A phenylalanine on one of the target's helices lay amid the largely nonpolar surface examined here. The target was a 4-vinyl reductase 4VR domain-containing protein from Methanothermobacter, and its designed partner was an 89-residue minibinder. All structures and changes in binding were computational predictions, with nothing measured in the laboratory.

Target sequence: MSGLRALIREYRKITDNEIKSETGNGTLMGPRGPLKESIEFRDLLNPSRRYFSAFKEDDKYVSSFRLGHFNIPDIIAGSAAGVSYIGGMNLGRALIKEGLADDTRSLGELMLEHKLGILDVISEEGNGRHLTMDIRVYECIECSGLPNIGRPICFFEAGIIAGALSEILGGRVDAYERRCWTNGYSFCQFDVRARI

Starting binder sequence: GISSDDILRLMRKTLQFSVYEIYRDELKKIKDKKEARKYLKDLIKKANEKYDELDKIAKKHENELPLDILKELKVDLKEQVKELREVVS

Here is the predicted structure of the unmutated complex.
Amino acid sequence: MSGLRALIREYRKITDNEIKSETGNGTLMGPRGPLKESIEFRDLLNPSRRYFSAFKEDDKYVSSFRLGHFNIPDIIAGSAAGVSYIGGMNLGRALIKEGLADDTRSLGELMLEHKLGILDVISEEGNGRHLTMDIRVYECIECSGLPNIGRPICFFEAGIIAGALSEILGGRVDAYERRCWTNGYSFCQFDVRARI
Amino acid sequence: GISSDDILRLMRKTLQFSVYEIYRDELKKIKDKKEARKYLKDLIKKANEKYDELDKIAKKHENELPLDILKELKVDLKEQVKELREVVS
Repeated sequence: MSGLRALIREYRKITDNEIKSETGNGTLMGPRGPLKESIEFRDLLNPSRRYFSAFKEDDKYVSSFRLGHFNIPDIIAGSAAGVSYIGGMNLGRALIKEGLADDTRSLGELMLEHKLGILDVISEEGNGRHLTMDIRVYECIECSGLPNIGRPICFFEAGIIAGALSEILGGRVDAYERRCWTNGYSFCQFDVRARI
Repeated sequence: GISSDDILRLMRKTLQFSVYEIYRDELKKIKDKKEARKYLKDLIKKANEKYDELDKIAKKHENELPLDILKELKVDLKEQVKELREVVS
């Protein structure tokens, strides 16, 4: 039985190789190109999701998400990134408070069930008061299949991770996306820091 | 249980509420009521221009877009505007 575990191992190998091939000292960029100046509206319609495309109407499901989540902040001038992050934090807190998930495993199961992405916790290191995590998300609903524009964009998902973990851990959690489809990779990678 | 469509709708509504909270708080900082009403009027104008743009795109690509989501966005904006007007009245 080829299972999700085998797919995750394959994704880890592929994305580890992308990290080995990355460039830049200040502006991180993966090997996936070509570089495009901006995301066009039609780019939002074409996800690249190997696992989730087996489900009925995945492209329509992704388009439904992206139509709202990329245009709601854009309707109103200002910091679309900050709005998306705050929105994600509110959702992440709500998911935990409502009992839909209560740890990283059950959060990953919720994300998988609802086709948001495949959560993979790479590492977790801490000293009791400070915790850092390296989290990858494969097939992210927000960015999978989008072109390389030289910067990450998954602010909503970063917010979800930060908000959910803040409730799980009982402290302040920040999540920062370093690697994304939109800066040359085929996955999302978040640096997570918690102060408990 | 909760469906995938319910989760998608919850994600969209959570983002919309966060946008509302930001603008409600911005409006509350404006002490001059004429200035606050002008700020709100400008926000509504920008939102309507964006929805006109999305309507054009929807007509051009109607077989590719989830048109029911565009309808939901417009309904939600109308409710947000109604609530924001109460903040300045």

In the starting model, that phenylalanine, F65, met L8 and M11 of the binder's first helix, which supplied most of the interface. The second helix reached target F41, N71, D74 and I75, and the third lay against target S64 and L67. Each step made one replacement in the incumbent, the best design up to that point.

## Step 1: P66F

Once P66F was made, the binder was predicted to grip the target far more tightly than the starting design did. In the third helix, proline had rested against target S64 and L67; phenylalanine kept both and reached G68. Glycine leaves the helix backbone exposed, which probably suited a flat ring. Elsewhere, binder R12 gained target F65 and H69, while binder L70 and L73 lost contacts. The variant became the incumbent.

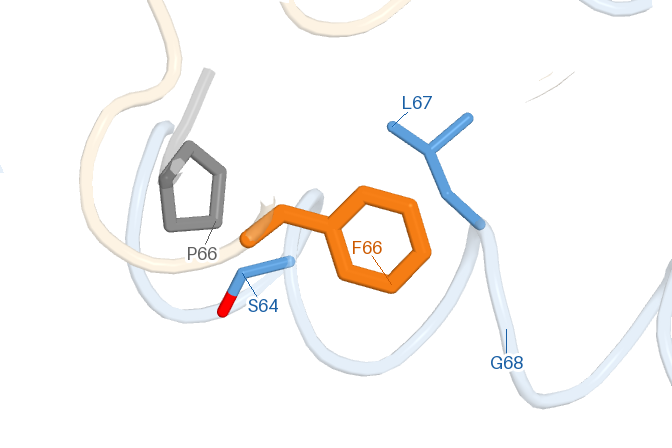
P66F beside target S64, L67 and G68 (blue), with the old side chain in gray, the new one in orange and the old binder overlaid on the new pose. Here and below, any dashes link polar atoms that lie close in one sampled model; the text counts only contacts that most of the models share.

## Step 2: F66L

For the F66L variant, the modelled interface bound far worse than the incumbent's. Leucine still met target S64 and L67 but fell short of G68, and binder Y51 parted from target I75. Hydrophobic character alone seemed unable to stand in for the ring, and F66 was retained.

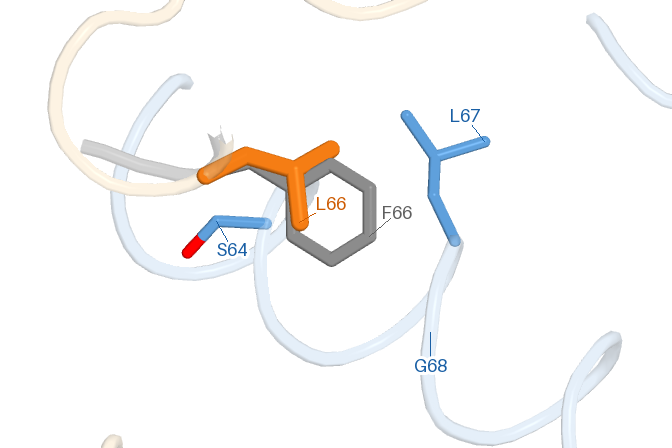
F66L with target S64, L67 and G68.

## Step 3: L65F

Predicted binding after L65F was worse than that of the incumbent. At this third-helix position, the ring touched target S64 as leucine had, finding no new partner, while binder R12 lost its hold on target F65 and H69. The extra bulk may have shifted the neighboring interface, and leucine stayed.

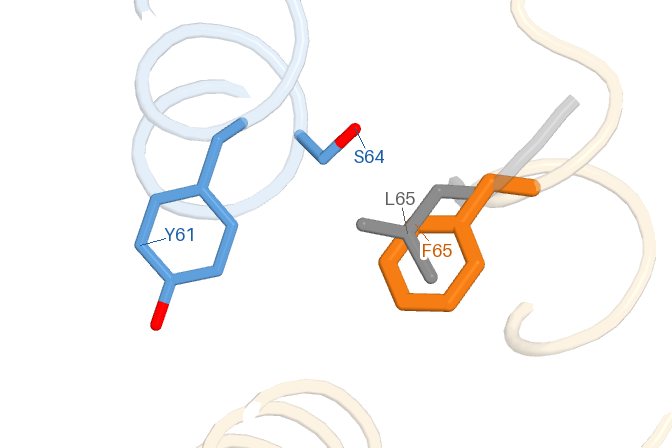
Binder replacement L65F near target Y61 and S64.

## Step 4: L65S

L65S sent computed binding sharply downward. Serine only grazed target S64, and the same R12 contacts disappeared, although the backbone of binder I2 gained a hydrogen bond to target H114. With both a larger aromatic and a smaller polar residue disfavored, the position appeared to suit a medium aliphatic side chain. L65 was kept.

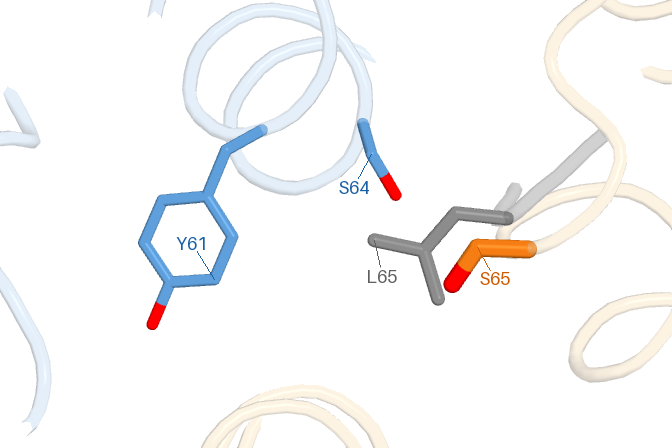
Binder replacement L65S near target Y61 and S64.

## Step 5: I22Y

With I22Y in place, the binder was expected to hold the target more tightly than the incumbent did. Isoleucine, late in the first helix, had lain against target I76 and V83; tyrosine preserved these and extended to the loop residue S79. Binder L15 and S18 also gained contacts, though binder A47 left target I75. Broader coverage of the loop plausibly accounted for the gain, and Y22 was carried forward.

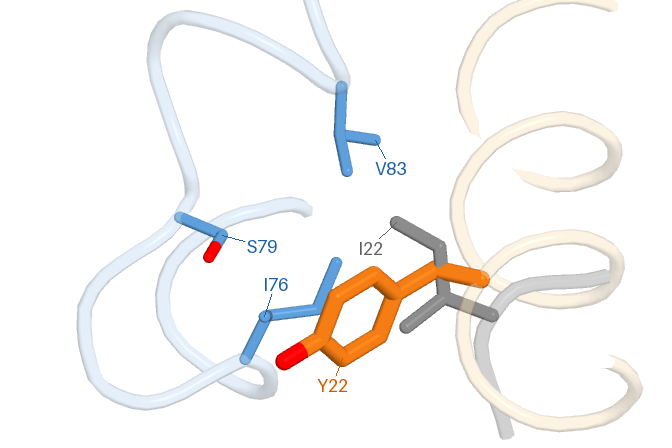
I22Y with target I76, S79 and V83.

## Step 6: L15V

The interface of the L15V variant was predicted to bind worse. From the middle of the first helix, leucine had touched target H69, P73, S84 and F156, whereas valine kept only P73 and F156. The shorter, β-branched side chain probably underfilled the site, and new contacts at binder S18 did not compensate. The incumbent stood.

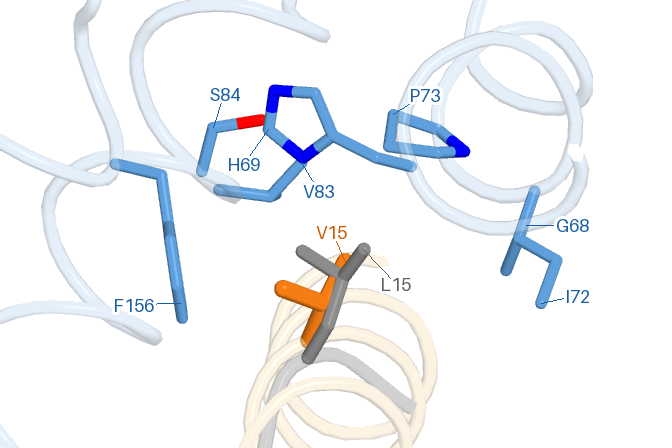
L15V among target residues including H69, P73, S84 and F156.

## Step 7: I7F

After I7F, computed binding was better than the incumbent's. Near the start of the first helix, isoleucine had met target H114 and L116, and phenylalanine added L95 and L110, apparently filling a leucine-lined recess more completely. Hydrogen bonds also formed from binder S4 to the target E113 backbone and from binder N63 to target S64, while binder I2 left target L100. F7 joined the incumbent.

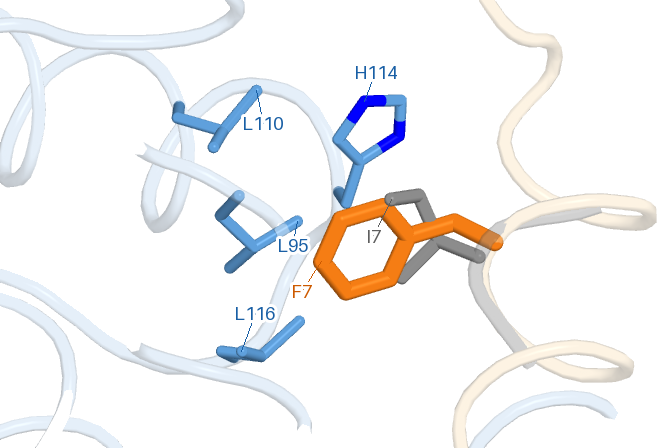
I7F with target L95, L110, H114 and L116.

## Step 8: S4I

For S4I, the direction of predicted binding was downward. This first-helix serine had hydrogen-bonded to target Y61, H114 and the backbone of E113. Isoleucine still leaned on Y61 but made none of those bonds, suggesting that a small polar residue mattered more here than added nonpolar surface. Serine was retained.

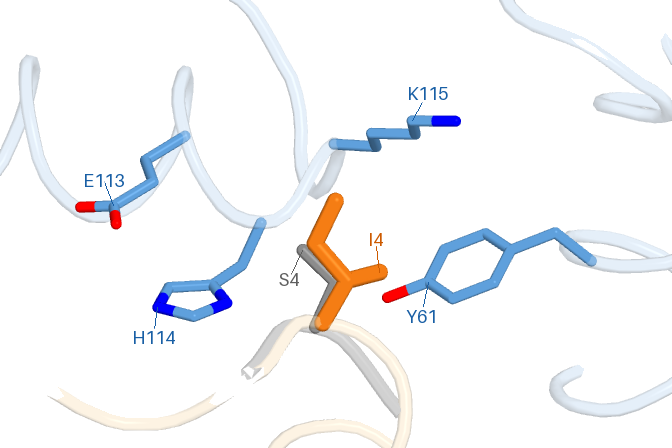
S4I with target Y61, E113, H114 and K115.

## Step 9: Q16W

Once Q16W was introduced, the modelled grip was far looser than the incumbent's. Glutamine, in the first helix, had only brushed target I72, while tryptophan settled against I72 and I75. One turn away, however, binder R12 lost its contacts with target F65 and H69. The bulky indole may have gained its own packing at the expense of the surrounding fit, and it was not adopted.

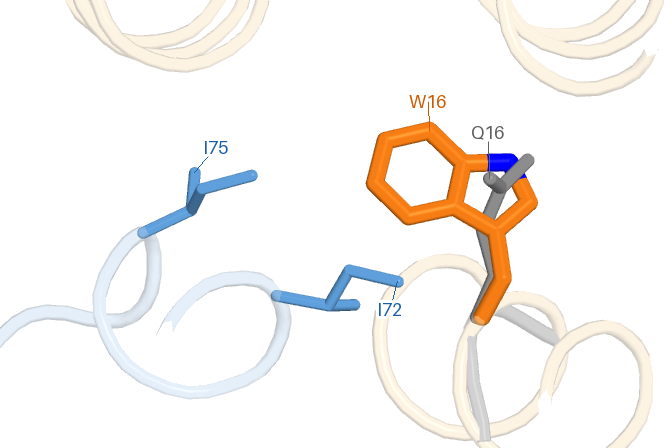
Q16W beside target I72 and I75.

## Step 10: F7V

For the F7V variant, the computed interface bound worse. Valine kept target H114 and L116 but gave up L95 and L110, and the hydrogen bonds that binder S4 and N63 had gained with phenylalanine vanished. Like isoleucine before it, valine seemed too short to span the recess, so F7 remained.

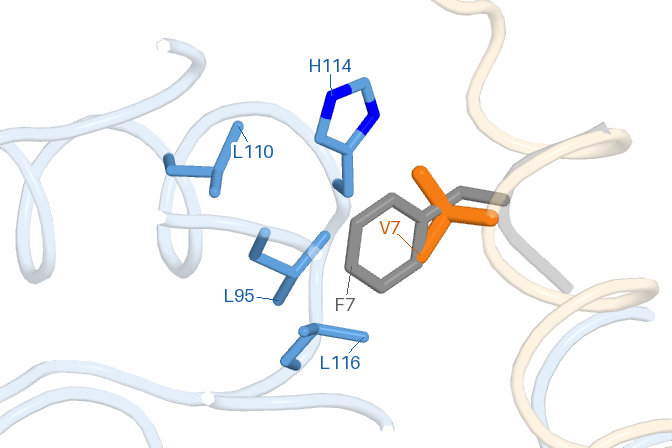
F7V with target L95, L110, H114 and L116.

## Step 11: E62Y

Binding after E62Y was predicted to be weaker than that of the incumbent. Glutamate, in the loop between the binder's second and third helices, had made a backbone hydrogen bond to target K60; tyrosine found no lasting contact. A changed loop conformation, or the removal of negative charge near the lysine, could have been responsible. E62 was kept.

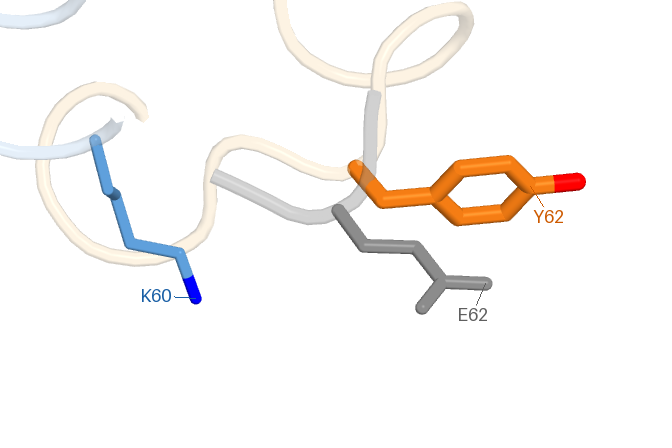
E62Y near target K60.

## Step 12: Y22F

Y22F moved predicted binding in neither direction to any clear degree. Phenylalanine preserved the packing against target I76, S79 and V83 but lacked the hydrogen bond that tyrosine made to S79 in the incumbent. The ring therefore appeared to matter more than its hydroxyl. With no advantage to the replacement, Y22 stayed.

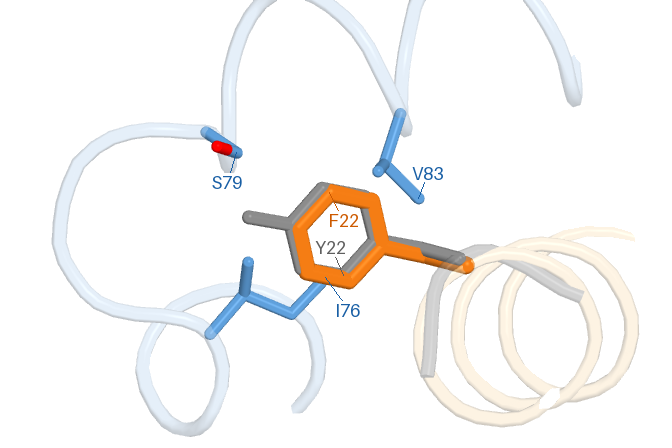
Y22F with target I76, S79 and V83.

## Step 13: R12L

With R12L made, the binder was predicted to grip more tightly than the incumbent did. This first-helix arginine had lain against target F65 and H69 and hydrogen-bonded to the F65 backbone. Leucine instead met F65 and G68, while binder I57 lost target L67. A compact nonpolar side chain presumably fitted this patch well enough to outweigh the missing bond, and L12 was carried forward.

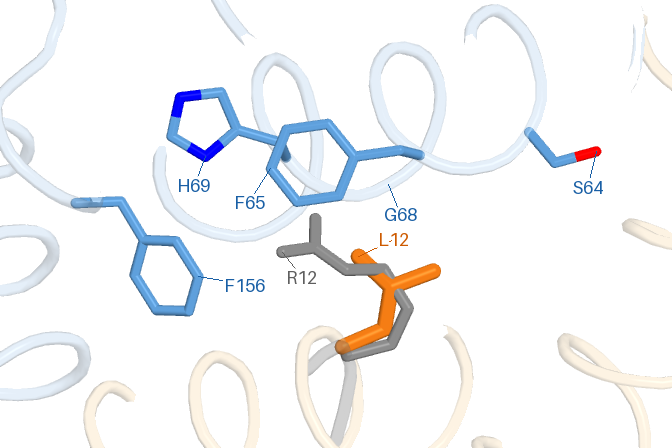
R12L among target S64, F65, G68, H69 and F156.

## Step 14: L54H

The modelled interface of the L54H variant bound worse. In the second helix, histidine kept leucine's contact with target N71 and added a hydrogen bond to it, so the local contacts did not explain the decline. The cost of partly burying a polar ring was one possibility; another was rearrangement along the first helix, where binder T14 and L15 lost target G87 and S84, respectively. L54 remained.

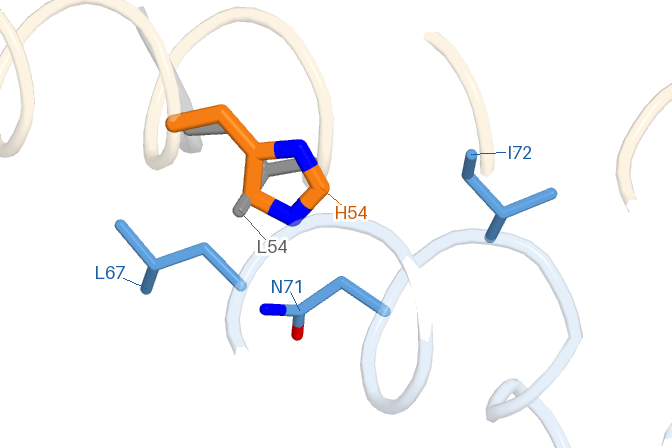
L54H with target L67, N71 and I72.

## Step 15: S18Q

Computed binding after S18Q was on par with the incumbent's. Serine, in the first helix, had hydrogen-bonded to the target G87 backbone; glutamine bonded to N90 instead and lay across V83, I86 and G87. Meanwhile, binder F7 lost target L110, and binder M11 and T14 lost target L91. The gains and losses may have cancelled, and the incumbent was unchanged.

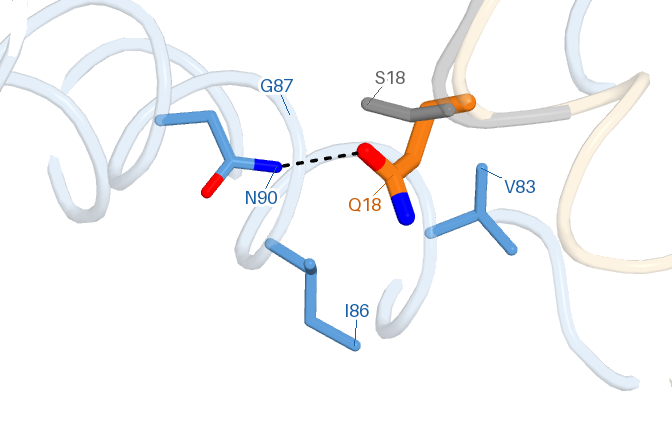
S18Q with target V83, I86, G87 and N90.

## The resulting design

The best design overall carried I7F/R12L/I22Y/P66F and was predicted to bind far better than the starting design, with a confidently modelled interface.

Final binder sequence: GISSDDFLRLMLKTLQFSVYEYYRDELKKIKDKKEARKYLKDLIKKANEKYDELDKIAKKHENELFLDILKELKVDLKEQVKELREVVS

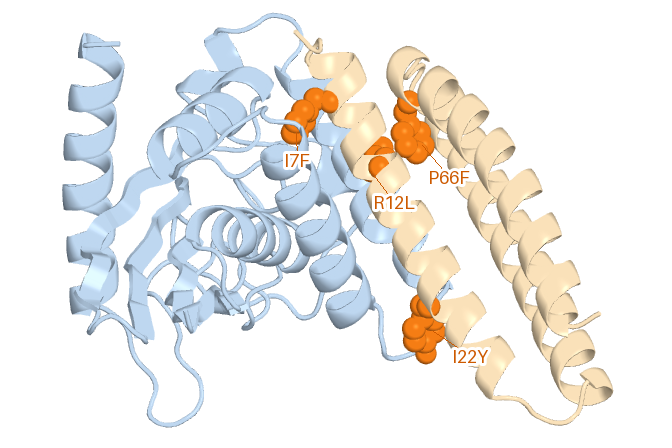
The final complex, with the target in pale blue, the binder in pale orange and the side chains of I7F/R12L/I22Y/P66F as orange spheres.

The predictions favored a mostly nonpolar first helix with aromatic residues toward both ends: phenylalanine at binder position 7 against target L95 and L110, and tyrosine or phenylalanine at 22 against target I76, S79 and V83. Between them, leucines suited positions 12 and 15, while a small hydrogen-bonding residue suited position 4, and position 18 accepted serine or glutamine. Binder L8 and M11 against target F65, and the salt bridge from binder K50 to target D74, also belonged to the interface but were not varied.

Beyond that helix, the strongest predicted preferences were for phenylalanine at binder position 66, reaching target G68, and leucine beside it at 65. The models disfavored smaller side chains at binder positions 7, 15, 65 and 66, isoleucine at 4, histidine at 54, and the aromatics tried at 16, 62 and 65. Added bulk was favored where it reached new target surface and appeared to leave the neighboring residues well seated.